Substitutions in a minibinder against a Clostridium nucleotidyl transferase domain

The target, a polymerase nucleotidyl transferase domain-containing protein from Clostridium: MVLRGFDFEDKDNIIALALFGSYNTKSWIENKSDIDILVLLNERRGVSFEFHVEDKLIPLLQEFYKYDNIQLTFLYINEFDSIFARCYIDSKDKVIFDIDKEIDFRLYVNKYLRNNEWLDTLLKEDTELIRRGY

The starting 70-residue binder: PPKLTLAELIALYDRVREENTAEAYDALYRFFEEQEREHGGQYSPADPAYLTRLIRKAERYRDKLRRLEQ

The two are predicted to dock like this:
Amino acid sequence: MVLRGFDFEDKDNIIALALFGSYNTKSWIENKSDIDILVLLNERRGVSFEFHVEDKLIPLLQEFYKYDNIQLTFLYINEFDSIFARCYIDSKDKVIFDIDKEIDFRLYVNKYLRNNEWLDTLLKEDTELIRRGY
Amino acid sequence: PPKLTLAELIALYDRVREENTAEAYDALYRFFEEQEREHGGQYSPADPAYLTRLIRKAERYRDKLRRLEQ
């Protein structure tokens, strides 16, 4: 099954879903591994909202994949510095419900990754130069 | 001592998500242990099922993050 074919009712605050982790790779072990889904959300509405999304989506995804061990990981549009944002960018199986916000997210994440690589290099050089003598 | 509020619990959960450190998880678990000790396990301002679900959610998040960092 490909996530792009998945659909459901009431997409309020949900920008996209993305498959990540080991599913569809050689590392995935049927009946032991989980199927990991990133849920990209627009606004923080508290943990109760995340529970509401879990209560709605997990049963639908279990039926969609014919698999019980579905795990949701929530990612917010302002968390472009999260390791899960990188997982989202690298995902090859997504379904997008709010195209404009998803594009904005990808642009922010890619900008962060470029700046972080540059900044990390600069900080390592500064640290080595400053800490040469304690 | 004041009863646990949902706002305080959400702040501890958000700290786990932001910091993702052993210290953040310990703060969350210690907070629950203190509520159980001080209030006999019946003085959570949040539904006990809600609190349990929140803890398991935090644990799953930590485990996923740990796997990605390996």

The target site combines helical residues (Val47, Glu50, Phe51, Glu54, Asp55, Ile83, Phe84, Cys87), strand residues (Asp36, Gln71 to Phe74) and nearby loops. The binder meets it with helices 1 and 3. All structures and binding outcomes here come from computation, not experiment. Each step alters the current lead, the best design so far.

1. Problem: Binder Arg53, in helix 3, forms salt bridges with target Glu54 and Asp55, lies against Phe51 and hydrogen-bonds to its backbone. What does Arg53 to Tyr do? Solution: It is predicted to destabilize the complex greatly, so the starting design remains the lead. No reliable binding arrangement emerges, probably because tyrosine cannot supply the positive charge this acidic patch favors.

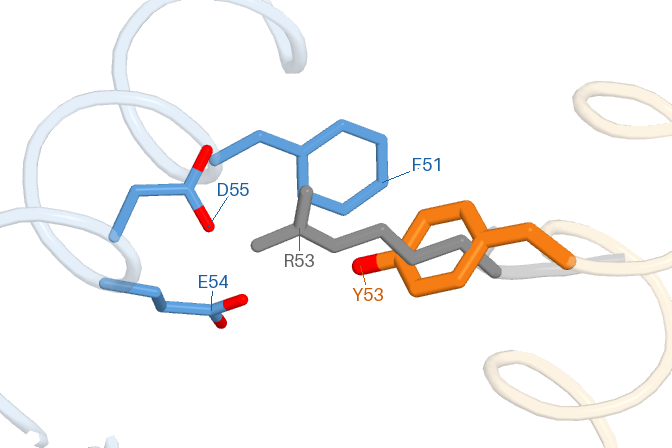
Arg53 to Tyr, overlaid on the earlier pose near target Phe51, Glu54 and Asp55, with the old side chain gray, the new one orange and target residues blue. Only one of the repeated predictions is pictured each time, with dashes for its possible hydrogen bonds; the discussion ignores those that don't recur across predictions.

2. Problem: Binder Glu59, in helix 3, has no consistent contact with the target. How does Glu59 to Arg fare? Solution: The modelled interaction gets much stronger, and this becomes the current lead. Arg59 makes no lasting contact either, but binder Tyr61 gains a hydrogen bond to the target's Phe74 backbone, while binder Arg60 loses one to Gln71. The benefit may be indirect, perhaps through overall charge.

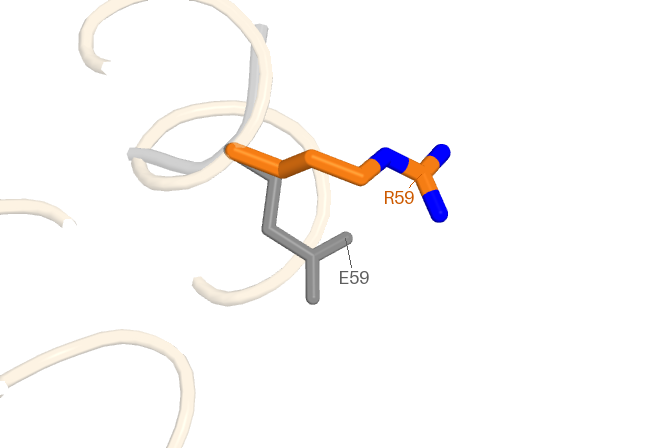
Glu59 to Arg, with no target residue close enough to draw.

3. Problem: In binder helix 3, Leu54 rests against target Val47 and Phe51, and Leu65 against Phe84. What follows from Leu54 to Arg with Leu65 to Tyr? Solution: The binder is far less likely to bind, by the model, and both substitutions are dropped. It cannot be placed with confidence. A charge on a hydrophobic patch is a plausible cause, though the bulkier tyrosine could also contribute.

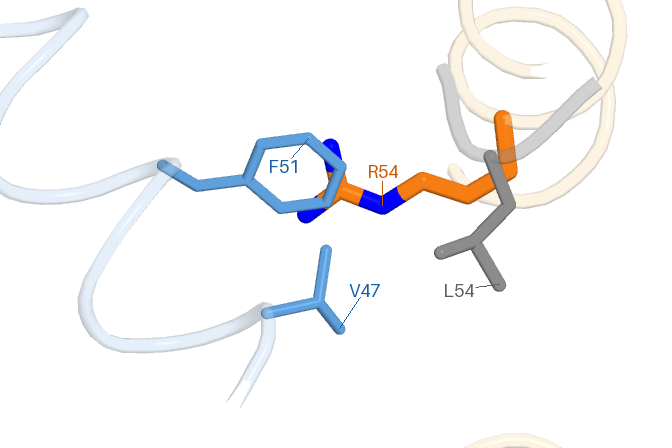
Leu54 to Arg, overlaid on the earlier pose beside target Val47 and Phe51.

4. Problem: Binder Ser44 sits in a loop without lasting target contacts, while Arg60 in helix 3 leans on target Gln71. What about Ser44 to Glu with Arg60 to Tyr? Solution: The pair is predicted to stabilize the complex, and both join the current lead. Tyr60 lies against target Gln71 and Thr73 and hydrogen-bonds to Asp36 and Thr73, while Glu44 stays out of the interface. Elsewhere, binder Lys57 gains a hydrogen bond to the Leu72 backbone, and binder Arg17 loses its salt bridge to Glu79. Tyrosine's ring and hydroxyl seem suited to the strands, but neither substitution is tested alone.

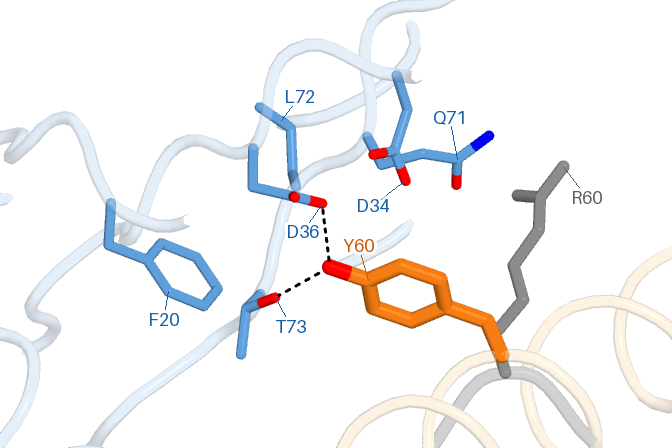
Arg60 to Tyr, near target Asp36, Gln71, Leu72 and Thr73.

5. Problem: Binder Arg53 still engages target Phe51, Glu54 and Asp55. How does Arg53 to Tyr fare in this newer lead? Solution: The modelled interaction gets much weaker, and arginine stays. Again no dependable pose appears, suggesting that the intervening gains cannot replace its salt bridges.

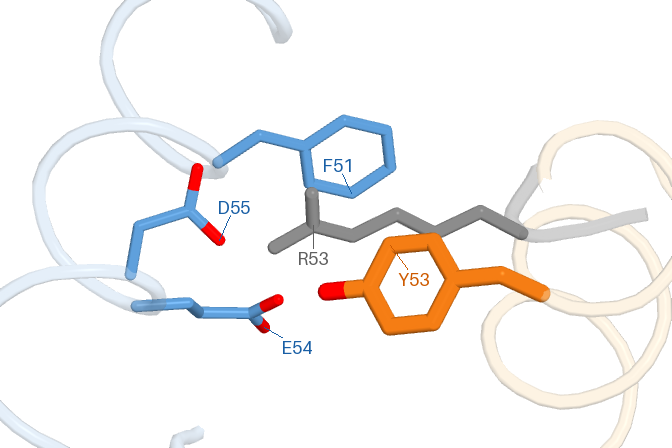
Arg53 to Tyr, overlaid on the earlier pose beside target Phe51, Glu54 and Asp55.

6. Problem: Binder Tyr13, in helix 1, touches target Val47, and binder Arg53 pairs with Glu54 and Asp55. What comes of Tyr13 to Phe with Arg53 to Thr? Solution: By the model, binding becomes far less likely, and neither is kept. Phe13 still touches Val47, but Thr53 retains only contact with Phe51. The binder moves, and its Leu54 leaves Val47. The missing salt bridges are the likelier cause, although the substitutions are not separated.

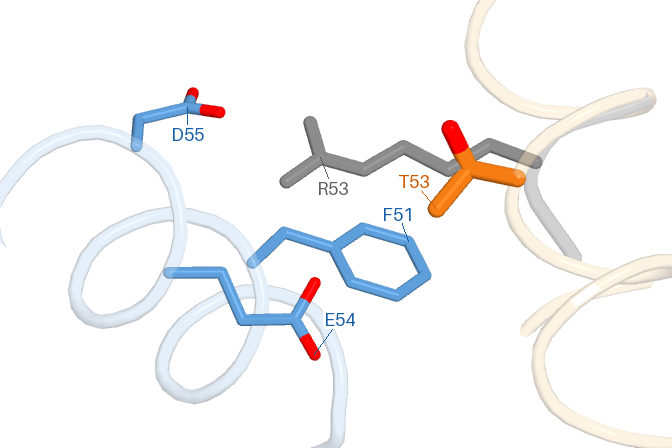
Arg53 to Thr, near target Phe51, Glu54 and Asp55.

7. Problem: Binder Pro48, early in helix 3, makes no regular contact with the target. What does Pro48 to Leu do? Solution: The modelled interaction gets stronger, and Leu48 enters the current lead. It also stays clear of the target, so contacts do not explain the gain. Leucine may simply support the helix better.

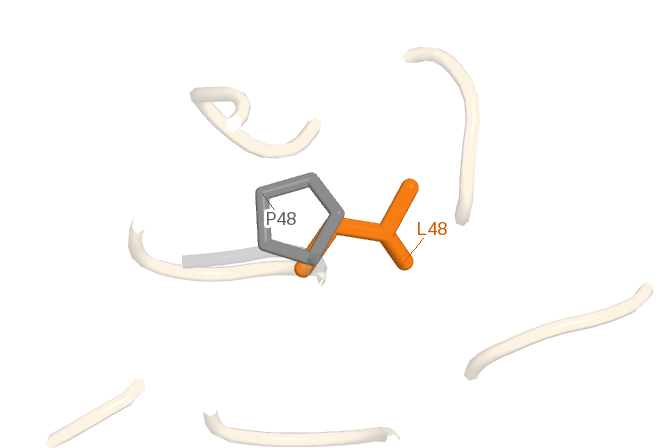
Pro48 to Leu, with no target residue within drawing range.

8. Problem: Binder Leu54 covers target Val47 and Phe51, near Glu50. How does Leu54 to Lys fare? Solution: A large destabilization of the complex is predicted, so leucine stays. Lys54 forms a salt bridge with Glu50 and still touches Phe51, but it loses Val47, as do binder Tyr13 and Asp14. The new ion pair apparently cannot repay the lost hydrophobic packing.

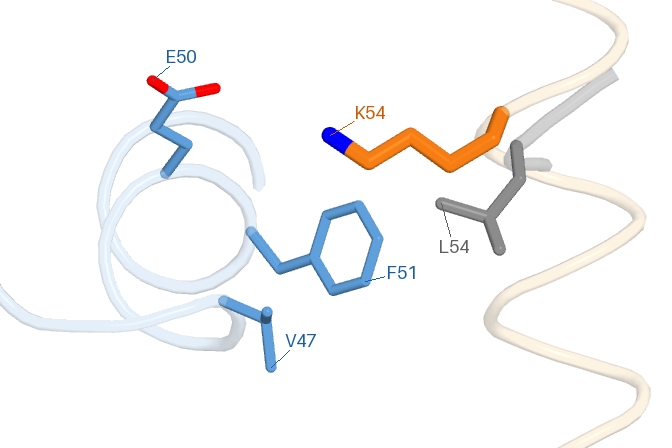
Leu54 to Lys, among target Val47, Glu50 and Phe51.

9. Problem: With binder Leu54 still against target Val47 and Phe51, what does Leu54 to Glu do? Solution: The variant is much less likely to bind, by the model, and is set aside. The binder settles into a different position, where its new glutamate finds no stable partner. The hydrophobic patch appears to tolerate neither charge.

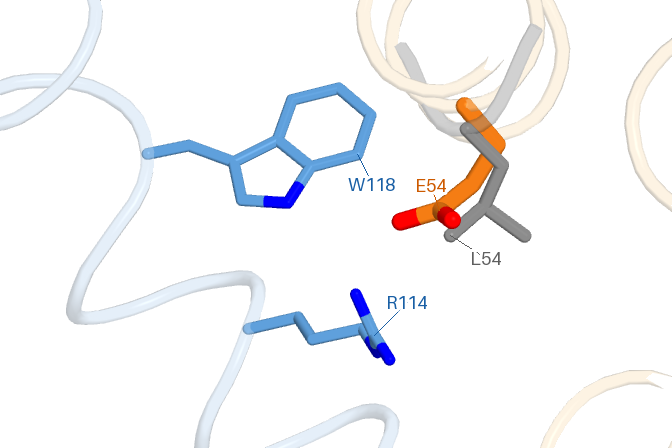
Leu54 to Glu, with the old binder overlaid on the new pose near target Arg114 and Trp118.

10. Problem: Binder Arg53 combines contact with target Phe51 and salt bridges to Glu54 and Asp55. What follows from Arg53 to Leu? Solution: The modelled interaction gets weaker, and the lead is unchanged. Leu53 still rests on Phe51 but loses the salt bridges and the backbone hydrogen bond. Leucine probably replaces only the nonpolar part of arginine's role.

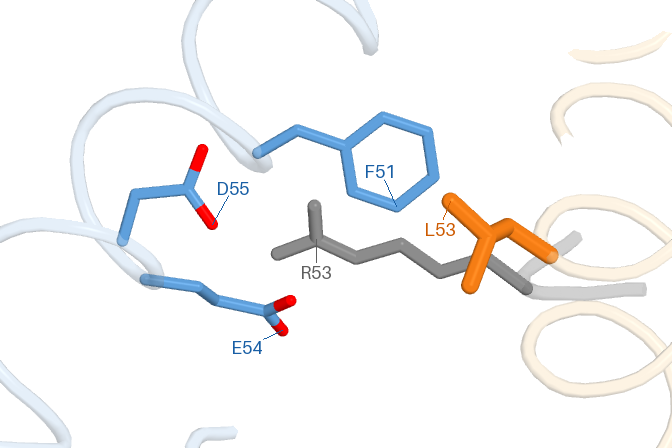
Arg53 to Leu, beside target Phe51, Glu54 and Asp55.

11. Problem: Binder Ile10, in helix 1, sits against target Val47. What does Ile10 to Val do? Solution: Predicted binding is about the same, and Ile10 stays. Valine keeps the contact, so the extra carbon seems dispensable.

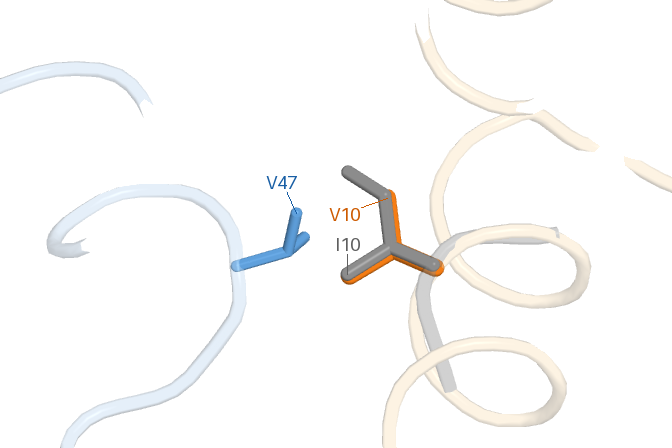
Ile10 to Val, next to target Val47.

12. Problem: Binder Arg17, in helix 1, pairs with target Glu50, hydrogen-bonds to the Phe74 backbone and lies near the like-charged Arg44. What about Arg17 to Lys? Solution: The modelled interaction hardly changes, and the lead keeps arginine. Lys17 preserves the hydrogen bond and remains near Arg44 but loses the salt bridge, which therefore seems to matter little.

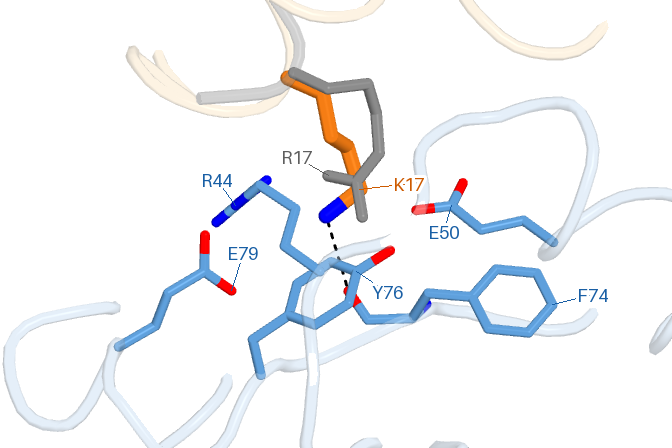
Arg17 to Lys, near target Arg44, Glu50, Phe74, Tyr76 and Glu79.

13. Problem: Binder Glu69, at the end of helix 3, grazes target Ile83. How does Glu69 to Asp fare? Solution: The complex is predicted to be about as stable, and the substitution is not adopted. Asp69 also just brushes Ile83, so length probably counts for little at this edge.

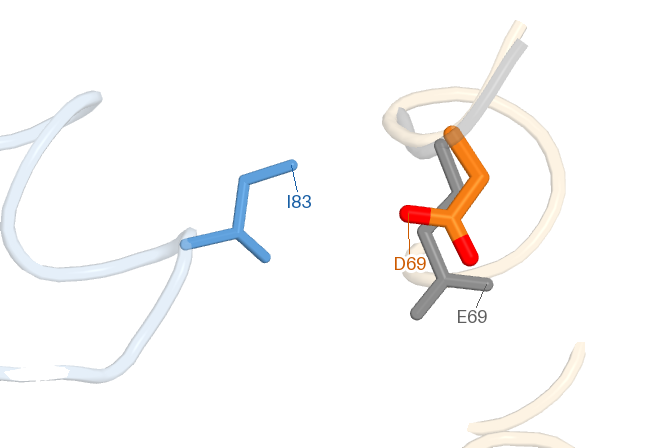
Glu69 to Asp, near target Ile83.

14. Problem: Binder Glu18, in helix 1, lies against target Arg44. What comes of Glu18 to Ser? Solution: The binder is about as likely to bind, by the model, and Glu18 remains. Serine scarcely reaches Arg44, suggesting that this contact adds little.

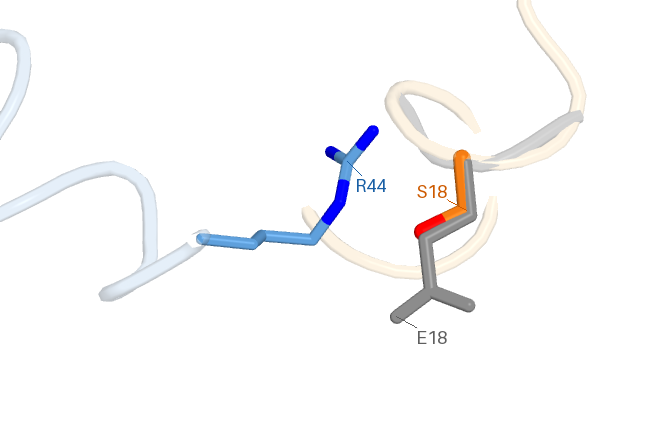
Glu18 to Ser, near target Arg44.

15. Problem: Binder Ile10 touches target Val47, while binder Tyr61 in helix 3 lies against Thr73 and Phe84 and hydrogen-bonds to the Phe74 backbone. What do Ile10 to Ala and Tyr61 to Gln do together? Solution: They are predicted to destabilize the complex and are discarded. Ala10 only grazes Val47, and Gln61 only skims Leu72, Thr73 and Phe84, without the hydrogen bond. Reduced packing at either position could be responsible.

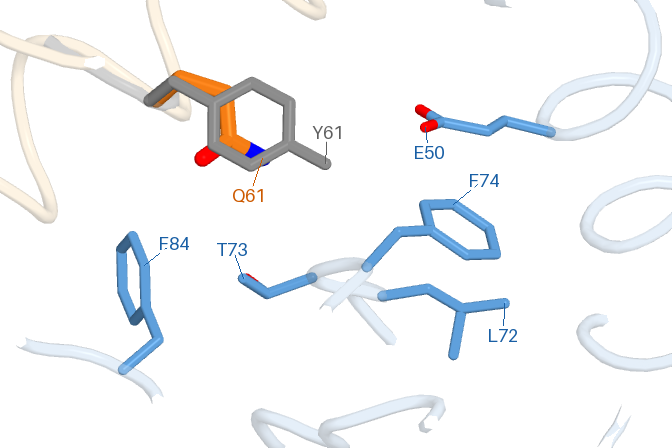
Tyr61 to Gln, near target Leu72, Thr73, Phe74 and Phe84.

16. Problem: Binder Leu54 spans target Val47 and Phe51. What does Leu54 to Val do? Solution: The modelled interaction gets weaker, though less severely than with charged replacements, and leucine stays. Val54 touches Phe51 but not Val47, so reach appears to matter alongside hydrophobicity.

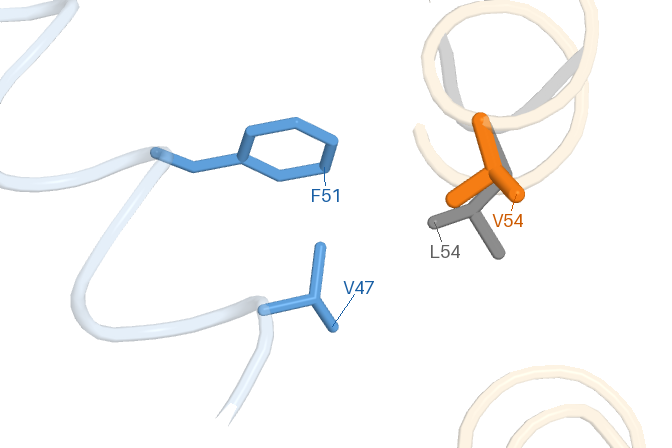
Leu54 to Val, beside target Val47 and Phe51.

The best design comes from step 7 and carries Ser44 to Glu, Pro48 to Leu, Glu59 to Arg and Arg60 to Tyr. Its interface is confidently modelled, and it is predicted to bind far better than the start.

Its sequence: PPKLTLAELIALYDRVREENTAEAYDALYRFFEEQEREHGGQYEPADLAYLTRLIRKARYYRDKLRRLEQ

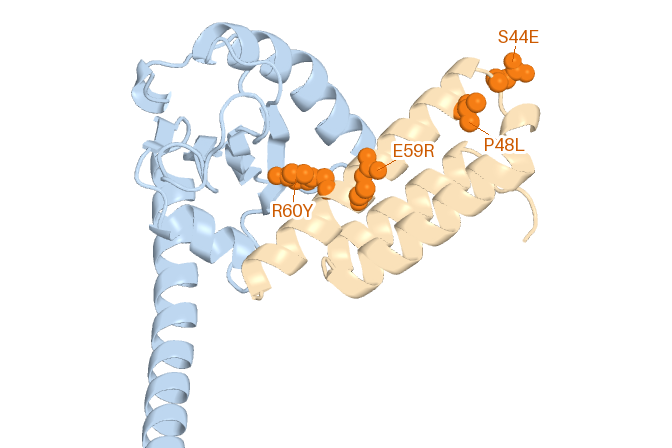
The final complex, with the target pale blue, the binder pale orange and side chains that differ from the start as orange spheres.

For this target, the predictions favor arginine at binder position 53, facing target Phe51, Glu54 and Asp55, and a leucine-sized hydrophobe at 54, spanning Val47 and Phe51. They disfavor the uncharged replacements tried at 53, and charged or shorter side chains at 54.

Tyrosines at binder positions 60 and 61 appear to suit the target's strands by combining packing with hydrogen bonds, though that evidence comes from paired substitutions. Binder Leu65 and Leu68 cover the hydrophobic patch around target Phe84, but neither is tested alone. Binder positions 10, 17, 18 and 69 tolerate the modest single substitutions tried. Away from the interface, the predictions favor Arg59 and Leu48, so residues that never touch the target also deserve attention.